Interviewer: The target is a gamma-glutamylcyclotransferase family protein from Comamonadaceae: MPEATVRHVFVYGTLRKGERNDIHRLSPAPRFVGTGKVKGLLHLVSWYPGLVLGGEGEVFGEVYEITPELELRLDEIEEVHPEPTNEYFKREITVHVDGRAIECLVYEINPERVEGKAFIASGDWIARH

The starting binder is a nanobody: QVQLQESGGGLVQAGGSLRLSCAASGTDFSDDNMGWYRQAPGKEREFVAAILTDGLKSYADSVKGRFTISRDNAKNTVYLQMNSLKPEDTAVYYCAVDELDERRIRGVTYWGQGTQVTVSS

Computed backbone of the complex, before any changes:
């Protein structure tokens, strides 16, 4: 694949490996790159989380290499395209994976949608128990 | 076709208890997340509780410690035990199911009809 068409995504919730909506179930298949963390807070919306970027907390996730076709599929799944619901916003962030800085897409929850909602104290959807 | 039927609502005095039930039909729901939402008059529908397929339970802060969600997969039913009820718990309570949809993979896929809970002081 030409490198200019390849993007990376940081997933922190139900798209993670082994979770209900595991990104590996989508086509074209992603390539796992590694794990990382970002500054933010992880909110429990209902049975899925939402990340608000910034602040002092840390949120854990997985980085995947994705094709443009899979990026479009993720945009549809997160309802940022073609008809935005404004529950999630598409952002770009830097994630460090094994000491390498990788520019990643991420789907941040609209902070207005999580006002007063509970946090996942661990910052890690996998360790949410 | 998925169908959700709530029962167990009613009028109760503050400090009392109710147990809501939601019987689900359609497909095998042992592989679905299930939960409860509520809506008071003039307010937005809000999350109350969820039970995930792996048994993890989550609760809104306002009900934590008072409400308990559970499920019986053999009966395809989810329950909400509500203890120490307060007038602010008055609302229509809706059963909810999270089922994988190739076009959307988050949020509530199916809603029940709702059951009224009224807590008098």

How does it sit?

Designer: All structures and binding outcomes here are computed rather than measured. With residues numbered sequentially along each chain, the binder's Asn33, Leu52, Asp98 and Val108 gather around the target's Trp47. Binder Asp32 and Asp98 form salt bridges with target Arg20, and Asp54 forms one with target Arg128. From CDR3, Arg106 reaches the target's acidic Glu78, Glu79 and Glu87.

Interviewer: Could Asp54→Asn boost predicted binding?

Designer: No, it is predicted to reduce binding, and no reliable pose emerges. Asparagine keeps the shape of this CDR2 aspartate but drops its charge, which suggests the salt bridge to target Arg128 matters.

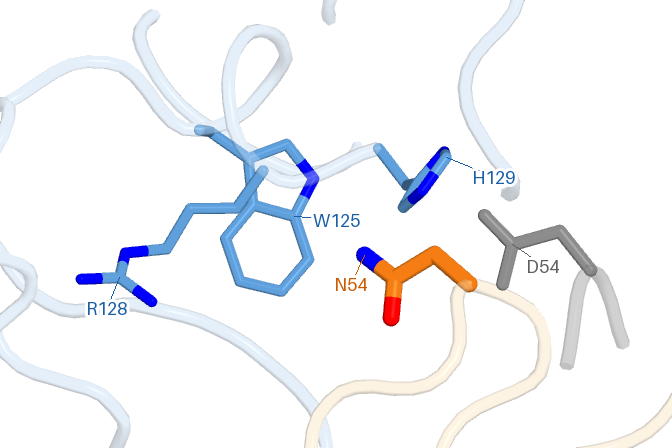
Asp54→Asn near target Trp125, Arg128 and His129, with the old side chain gray, the new one orange and target residues blue. The close-ups each come from a single predicted structure, whose polar contacts are dashed; some don't hold up in repeat predictions, and the text doesn't count them.

Interviewer: Does Ser58→Gly + Gly107→Ser hurt or help?

Designer: Neither, by prediction, so the starting design stays. In CDR2, glycine gives up most of Ser58's packing against target Leu44. In CDR3, Gly107 only grazes target Trp47 and Tyr48, and serine grazes just Trp47. Together these small shifts seem tolerable.

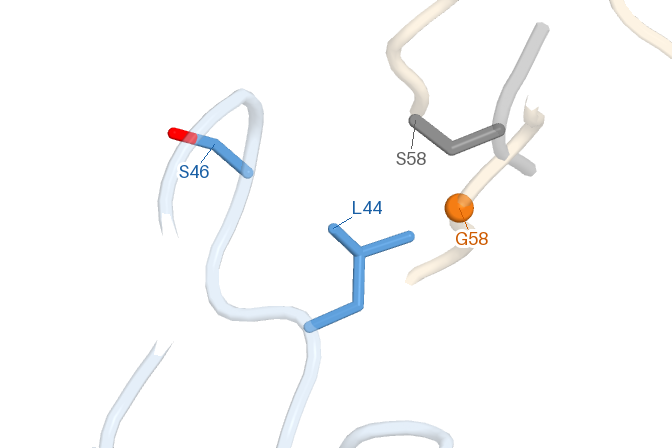
Ser58→Gly beside target Leu44 and Ser46.

Interviewer: Is Leu52→Pro better, worse or equivalent?

Designer: It is predicted to be worse, with no dependable pose. Leu52 in CDR2 lies against target Trp47 and Trp125. Proline probably cannot span those rings, and it may also distort the backbone.

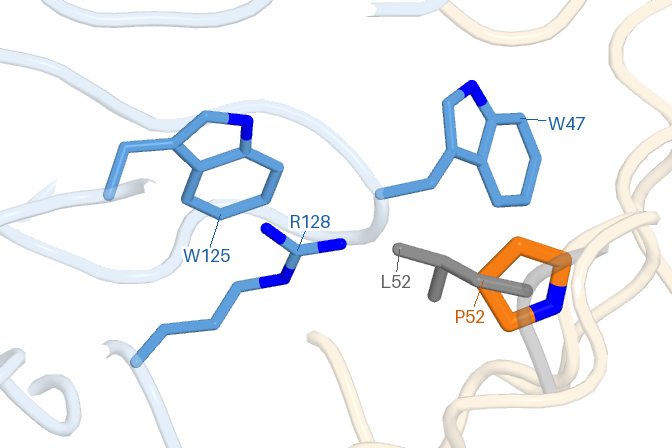
Leu52→Pro with target Trp47, Trp125 and Arg128.

Interviewer: Does Lys57→Val + Asp98→Asn sacrifice binding strength?

Designer: No, predicted strength improves greatly, making this the best design so far. Lys57 in CDR2 has no steady contact, while valine brushes target Leu44. In CDR3, Asn98 keeps the backbone hydrogen bond to target Arg20 and the packing on Trp47, but loses aspartate's salt bridge to Arg20 and hydrogen bond to Trp47. Binder Ala50 gains packing on target Ser46, and Arg106 a backbone hydrogen bond to Trp47. This mutant alone cannot apportion the credit.

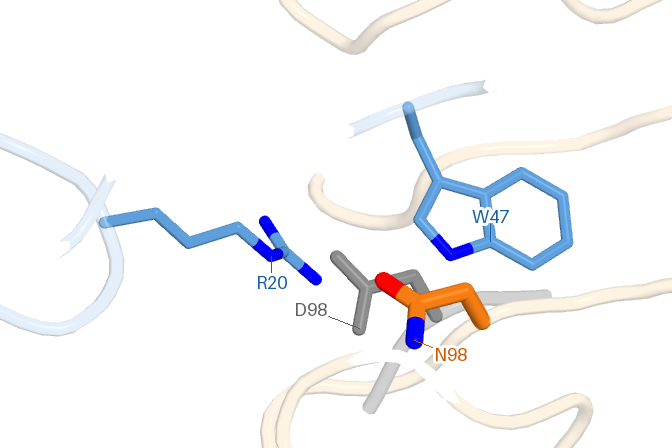
Asp98→Asn between target Arg20 and Trp47.

Interviewer: How do you rate Asp31→Arg + Ile105→Phe?

Designer: Beneficial, the prediction says, and both are carried forward. Position 31 in CDR1 bonds to target Arg20 through its backbone either way, although neighbouring Asp32 loses its salt bridge. In CDR3, Ile105 touches target Asn21 and Ile77, and the larger ring also reaches Leu15 and Leu26. Binder Arg106 adds a hydrogen bond to the Ile77 backbone. Fuller hydrophobic packing is a plausible reason, but either substitution could contribute.

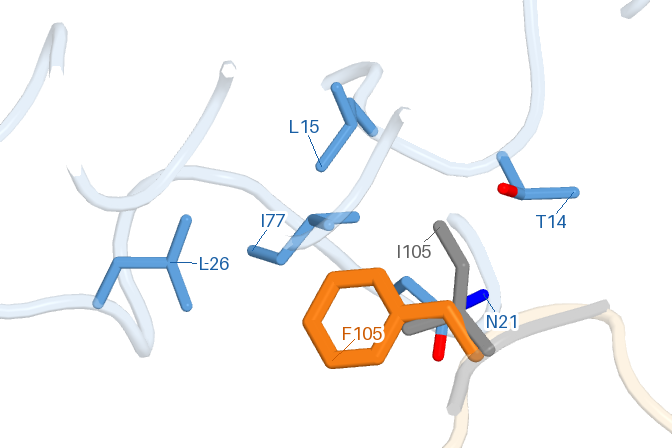
Ile105→Phe among target Leu15, Asn21, Leu26 and Ile77.

Interviewer: Could Leu56→Ile strengthen binding?

Designer: No, it is expected to weaken it. Leu56 in CDR2 now rests against target Leu44, Arg128 and His129. Isoleucine branches closer to the backbone and misses Leu44, so shape seems to matter as well as hydrophobicity.

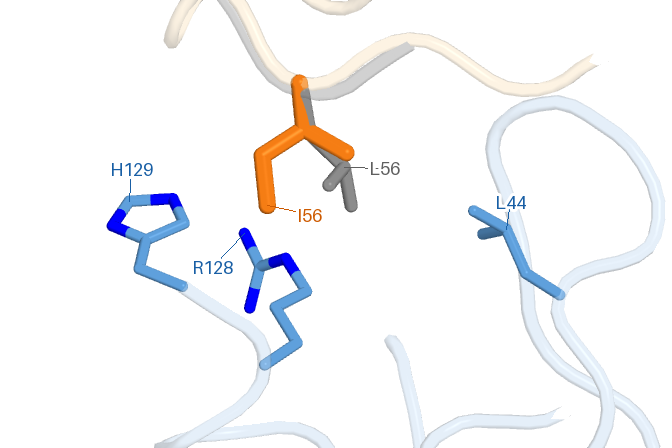
Leu56→Ile with target Leu44, Arg128 and His129.

Interviewer: Say whether Leu52→Ile + Arg106→Ile hurts or helps.

Designer: It hurts badly in the prediction. Ile52 keeps target Trp47 but loses Trp125. Ile106 still packs on target Tyr48 and Tyr88, but gives up the salt bridges to Glu78, Glu79 and Glu87 and the hydrogen bonds to the Ile77 and Glu78 backbone. Framework Phe47 gains contact with target Lys117. Leaving the acidic patch unpaired looks costly, though the loss at 52 may share the blame.

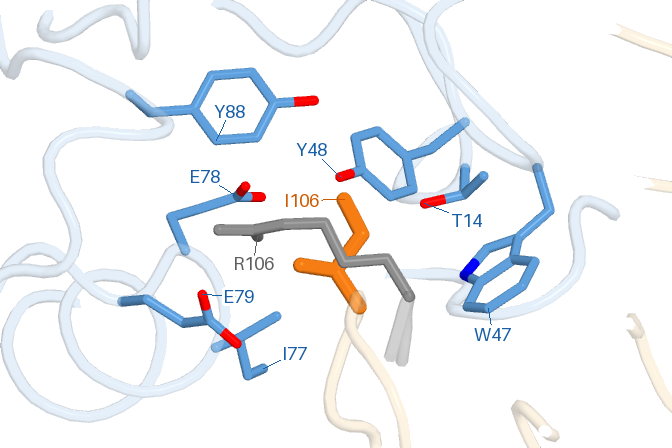
Arg106→Ile near target Tyr48, Glu78, Glu79 and Tyr88.

Interviewer: Evaluate Gly107→Ile: better, worse or equivalent?

Designer: Much worse by prediction, without a convincing pose. The glycine's faint contact with target Trp47 doesn't explain that. Since serine was tolerated in an earlier pair, I suspect a bulky, branched side chain crowds the site or strains CDR3.

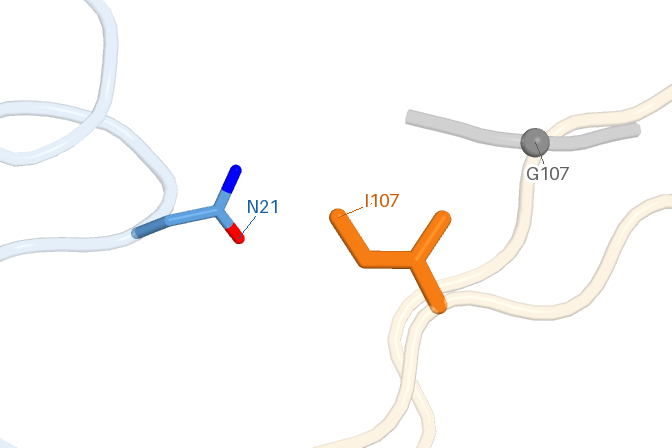
Gly107→Ile near target Asn21, with the mutant laid onto the earlier design's pose.

Interviewer: Does Gly35→Pro + Leu100→Asn cost binding strength?

Designer: Yes, predicted strength falls sharply, despite new contacts. Pro35 in CDR1 packs on target Trp47, which glycine hardly reaches. Asn100 in CDR3 keeps leucine's packing on target Arg20 and adds hydrogen bonds to its backbone and to Arg25. Binder Tyr37 and Asn98 also gain contacts with Trp47. However, Leu56 leaves target His129, Ser58 loses a hydrogen bond to the Ser46 backbone, and Arg106 loses its bond to Trp47. The interface may be shifting unfavorably, but I can't say which substitution is responsible.

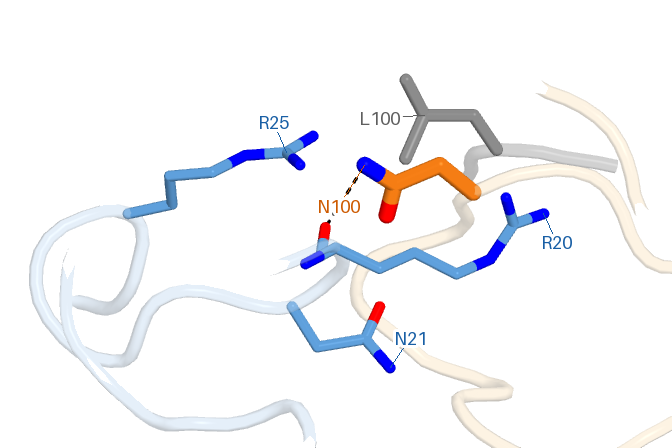
Leu100→Asn with target Arg20, Asn21 and Arg25.

Interviewer: Rate Arg31→Glu + Leu56→Asn.

Designer: Very harmful to modelled binding. Glu31 loses the backbone hydrogen bond to target Arg20. Polar Asn56 leaves target Leu44 and only skims Arg128 and His129. Binder Tyr37 gains Trp47, but Phe105 slips off target Leu26, and Ser58 and Arg106 lose hydrogen bonds to the target's backbone. The loosening seems widespread, and neither substitution is isolated.

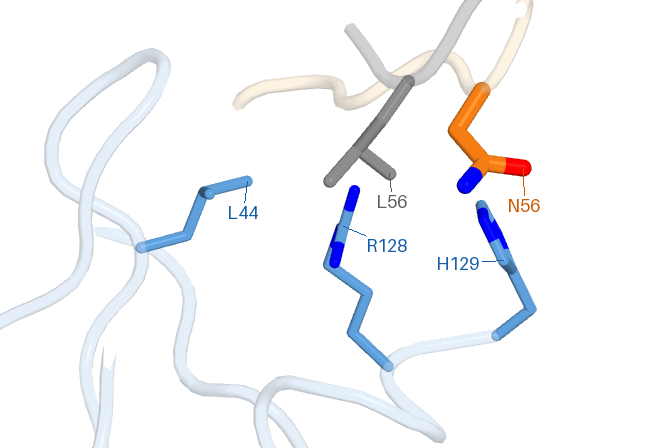
Leu56→Asn beside target Leu44, Arg128 and His129.

Interviewer: Could Leu56→Glu + Glu102→Ile improve affinity?

Designer: No, predicted affinity drops steeply, and the pose is too uncertain to read. Glu102 in CDR3 has only a marginal contact with target Arg25 to lose, whereas Leu56 is well packed. Glutamate might seem a match for target Arg128, but the results at 56 fit a preference for leucine's nonpolar shape. Ile102 could contribute too.

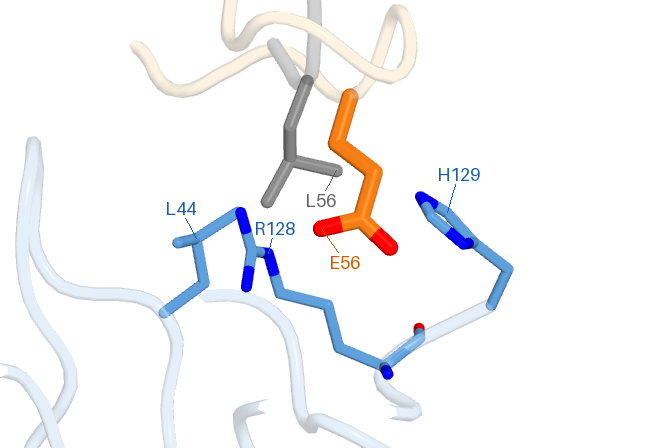
Leu56→Glu with target Leu44, Arg128 and His129.

Interviewer: Does Asn33→Thr help or hurt?

Designer: It is predicted to hurt greatly, leaving no trustworthy pose. Asn33 in CDR1 lies against target Trp47. Threonine is also small and polar, but its branched shape may fit that ring less well than a flat amide does.

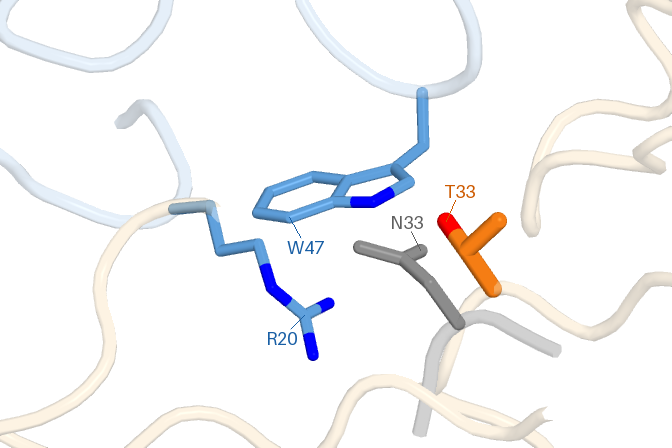
Asn33→Thr near target Arg20 and Trp47.

Interviewer: Is Ser58→Thr + Phe105→Leu a better, worse or equivalent binder?

Designer: Worse, as modelled. Thr58 keeps target Leu44 but trades the hydrogen bond to the Ser46 backbone for packing. Leu105 holds target Asn21 and Ile77 while losing Leu15 and Leu26, and Arg106 loses its bond to the Ile77 backbone. That echoes isoleucine and supports a ring at 105, though both comparisons involve a second substitution.

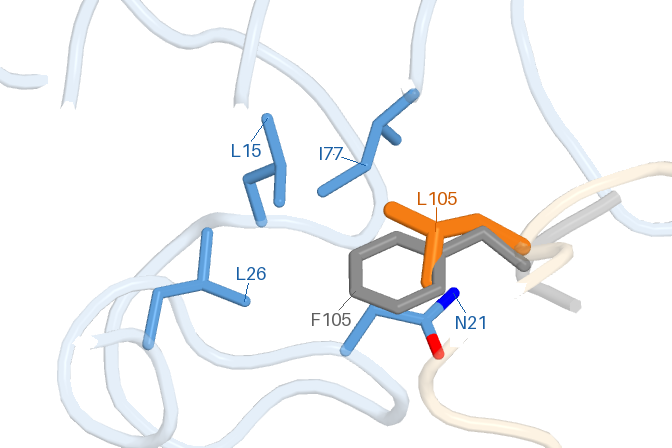
Phe105→Leu among target Leu15, Asn21, Leu26 and Ile77.

Interviewer: Does Glu102→Ser sacrifice strength?

Designer: No, predicted strength improves, and this becomes the best design so far. Glutamate only brushes target Arg25, and serine makes no lasting contact, but neighbouring binder Asp101 now forms a salt bridge with Arg25. The benefit may be indirect, with a small, neutral residue letting the loop position Asp101 better.

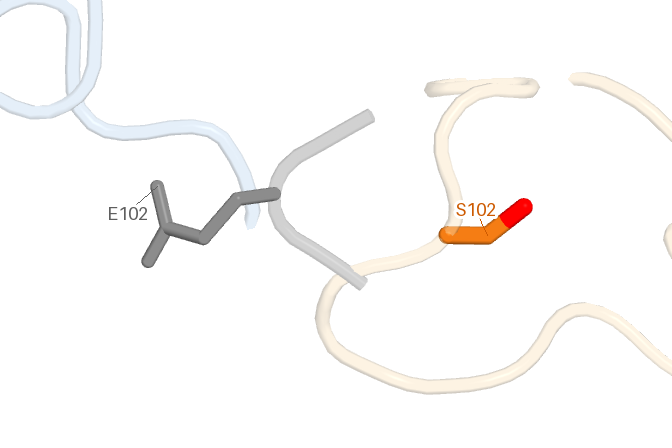
Glu102→Ser, with the earlier binder laid onto the mutant's pose and no target residue close enough to draw.

Interviewer: How would you rate Asn98→Asp?

Designer: Very harmful, by prediction. Asn98 by now hydrogen-bonds to target Arg20 through both backbone and side chain. Aspartate restores the salt bridge there and the hydrogen bond to Trp47, and binder Phe105 gains a backbone bond to target Asn21. Yet Leu52 loses Trp125, Asp101 loses Arg25, and Arg106 loses its bond to Trp47. Perhaps enclosing a charge beside Trp47 costs more than the salt bridge repays. This reversal suggests Asn98 drove much of the earlier gain alongside Val57.

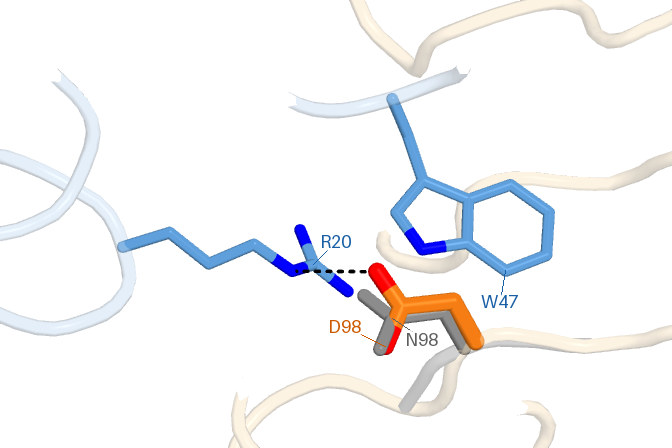
Asn98→Asp between target Arg20 and Trp47.

Interviewer: Could Asn98→Tyr boost binding?

Designer: No, it is expected to reduce binding severely, and no credible pose is found. Tyrosine is probably too large for asparagine's place between target Arg20 and Trp47, so neutrality alone seems insufficient.

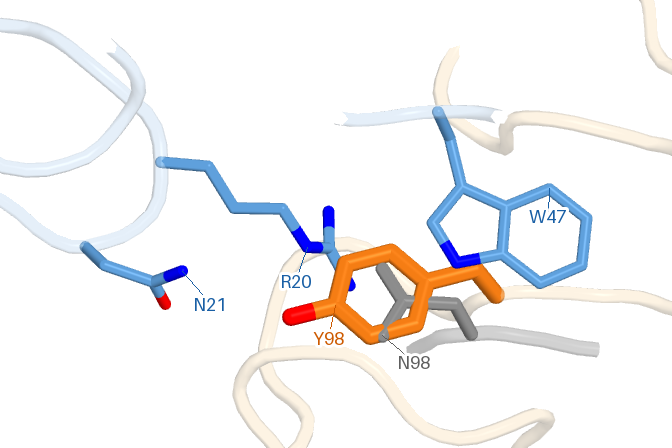
Asn98→Tyr with target Arg20, Asn21 and Trp47.

Interviewer: Which design comes out best overall?

Designer: The one carrying Asp31→Arg + Lys57→Val + Asp98→Asn + Glu102→Ser + Ile105→Phe. It is predicted to bind far better than the start, with a confidently modelled interface. Its sequence is: QVQLQESGGGLVQAGGSLRLSCAASGTDFSRDNMGWYRQAPGKEREFVAAILTDGLVSYADSVKGRFTISRDNAKNTVYLQMNSLKPEDTAVYYCAVNELDSRRFRGVTYWGQGTQVTVSS

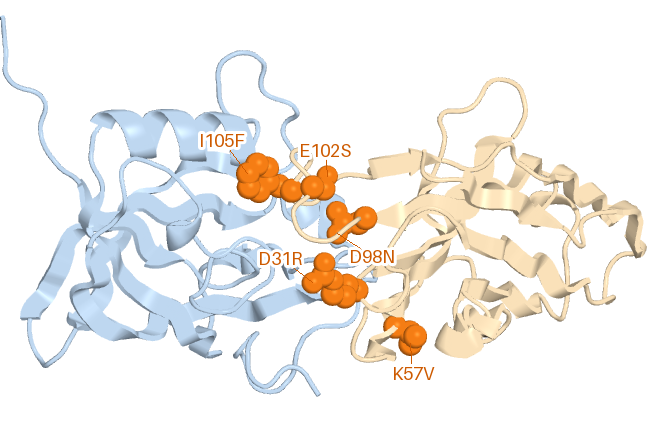
The whole final complex, with the target pale blue, the binder pale orange and side chains that differ from the start as orange spheres.

Interviewer: What does this target want from a binder?

Designer: The predictions favor a close fit around target Trp47, with asparagine at binder position 33, leucine at 52 reaching across to Trp125, and a compact, neutral asparagine at 98 that also bonds to Arg20. They favor leucine at 56 against target Leu44 and Arg128 and, less certainly, phenylalanine at 105 against Leu26 and Ile77.

Charge appears useful in particular places: binder Asp54 with target Arg128, Asp101 with Arg25, and Arg106 with Glu78, Glu79 and Glu87. A small serine suits 102.

The predictions argue against aspartate or tyrosine at 98, threonine at 33, proline at 52, bulk at 107, and replacing Leu56 with isoleucine or, probably, a polar residue. They also caution against chasing a new salt bridge or hydrogen bond when contacts elsewhere are lost with it.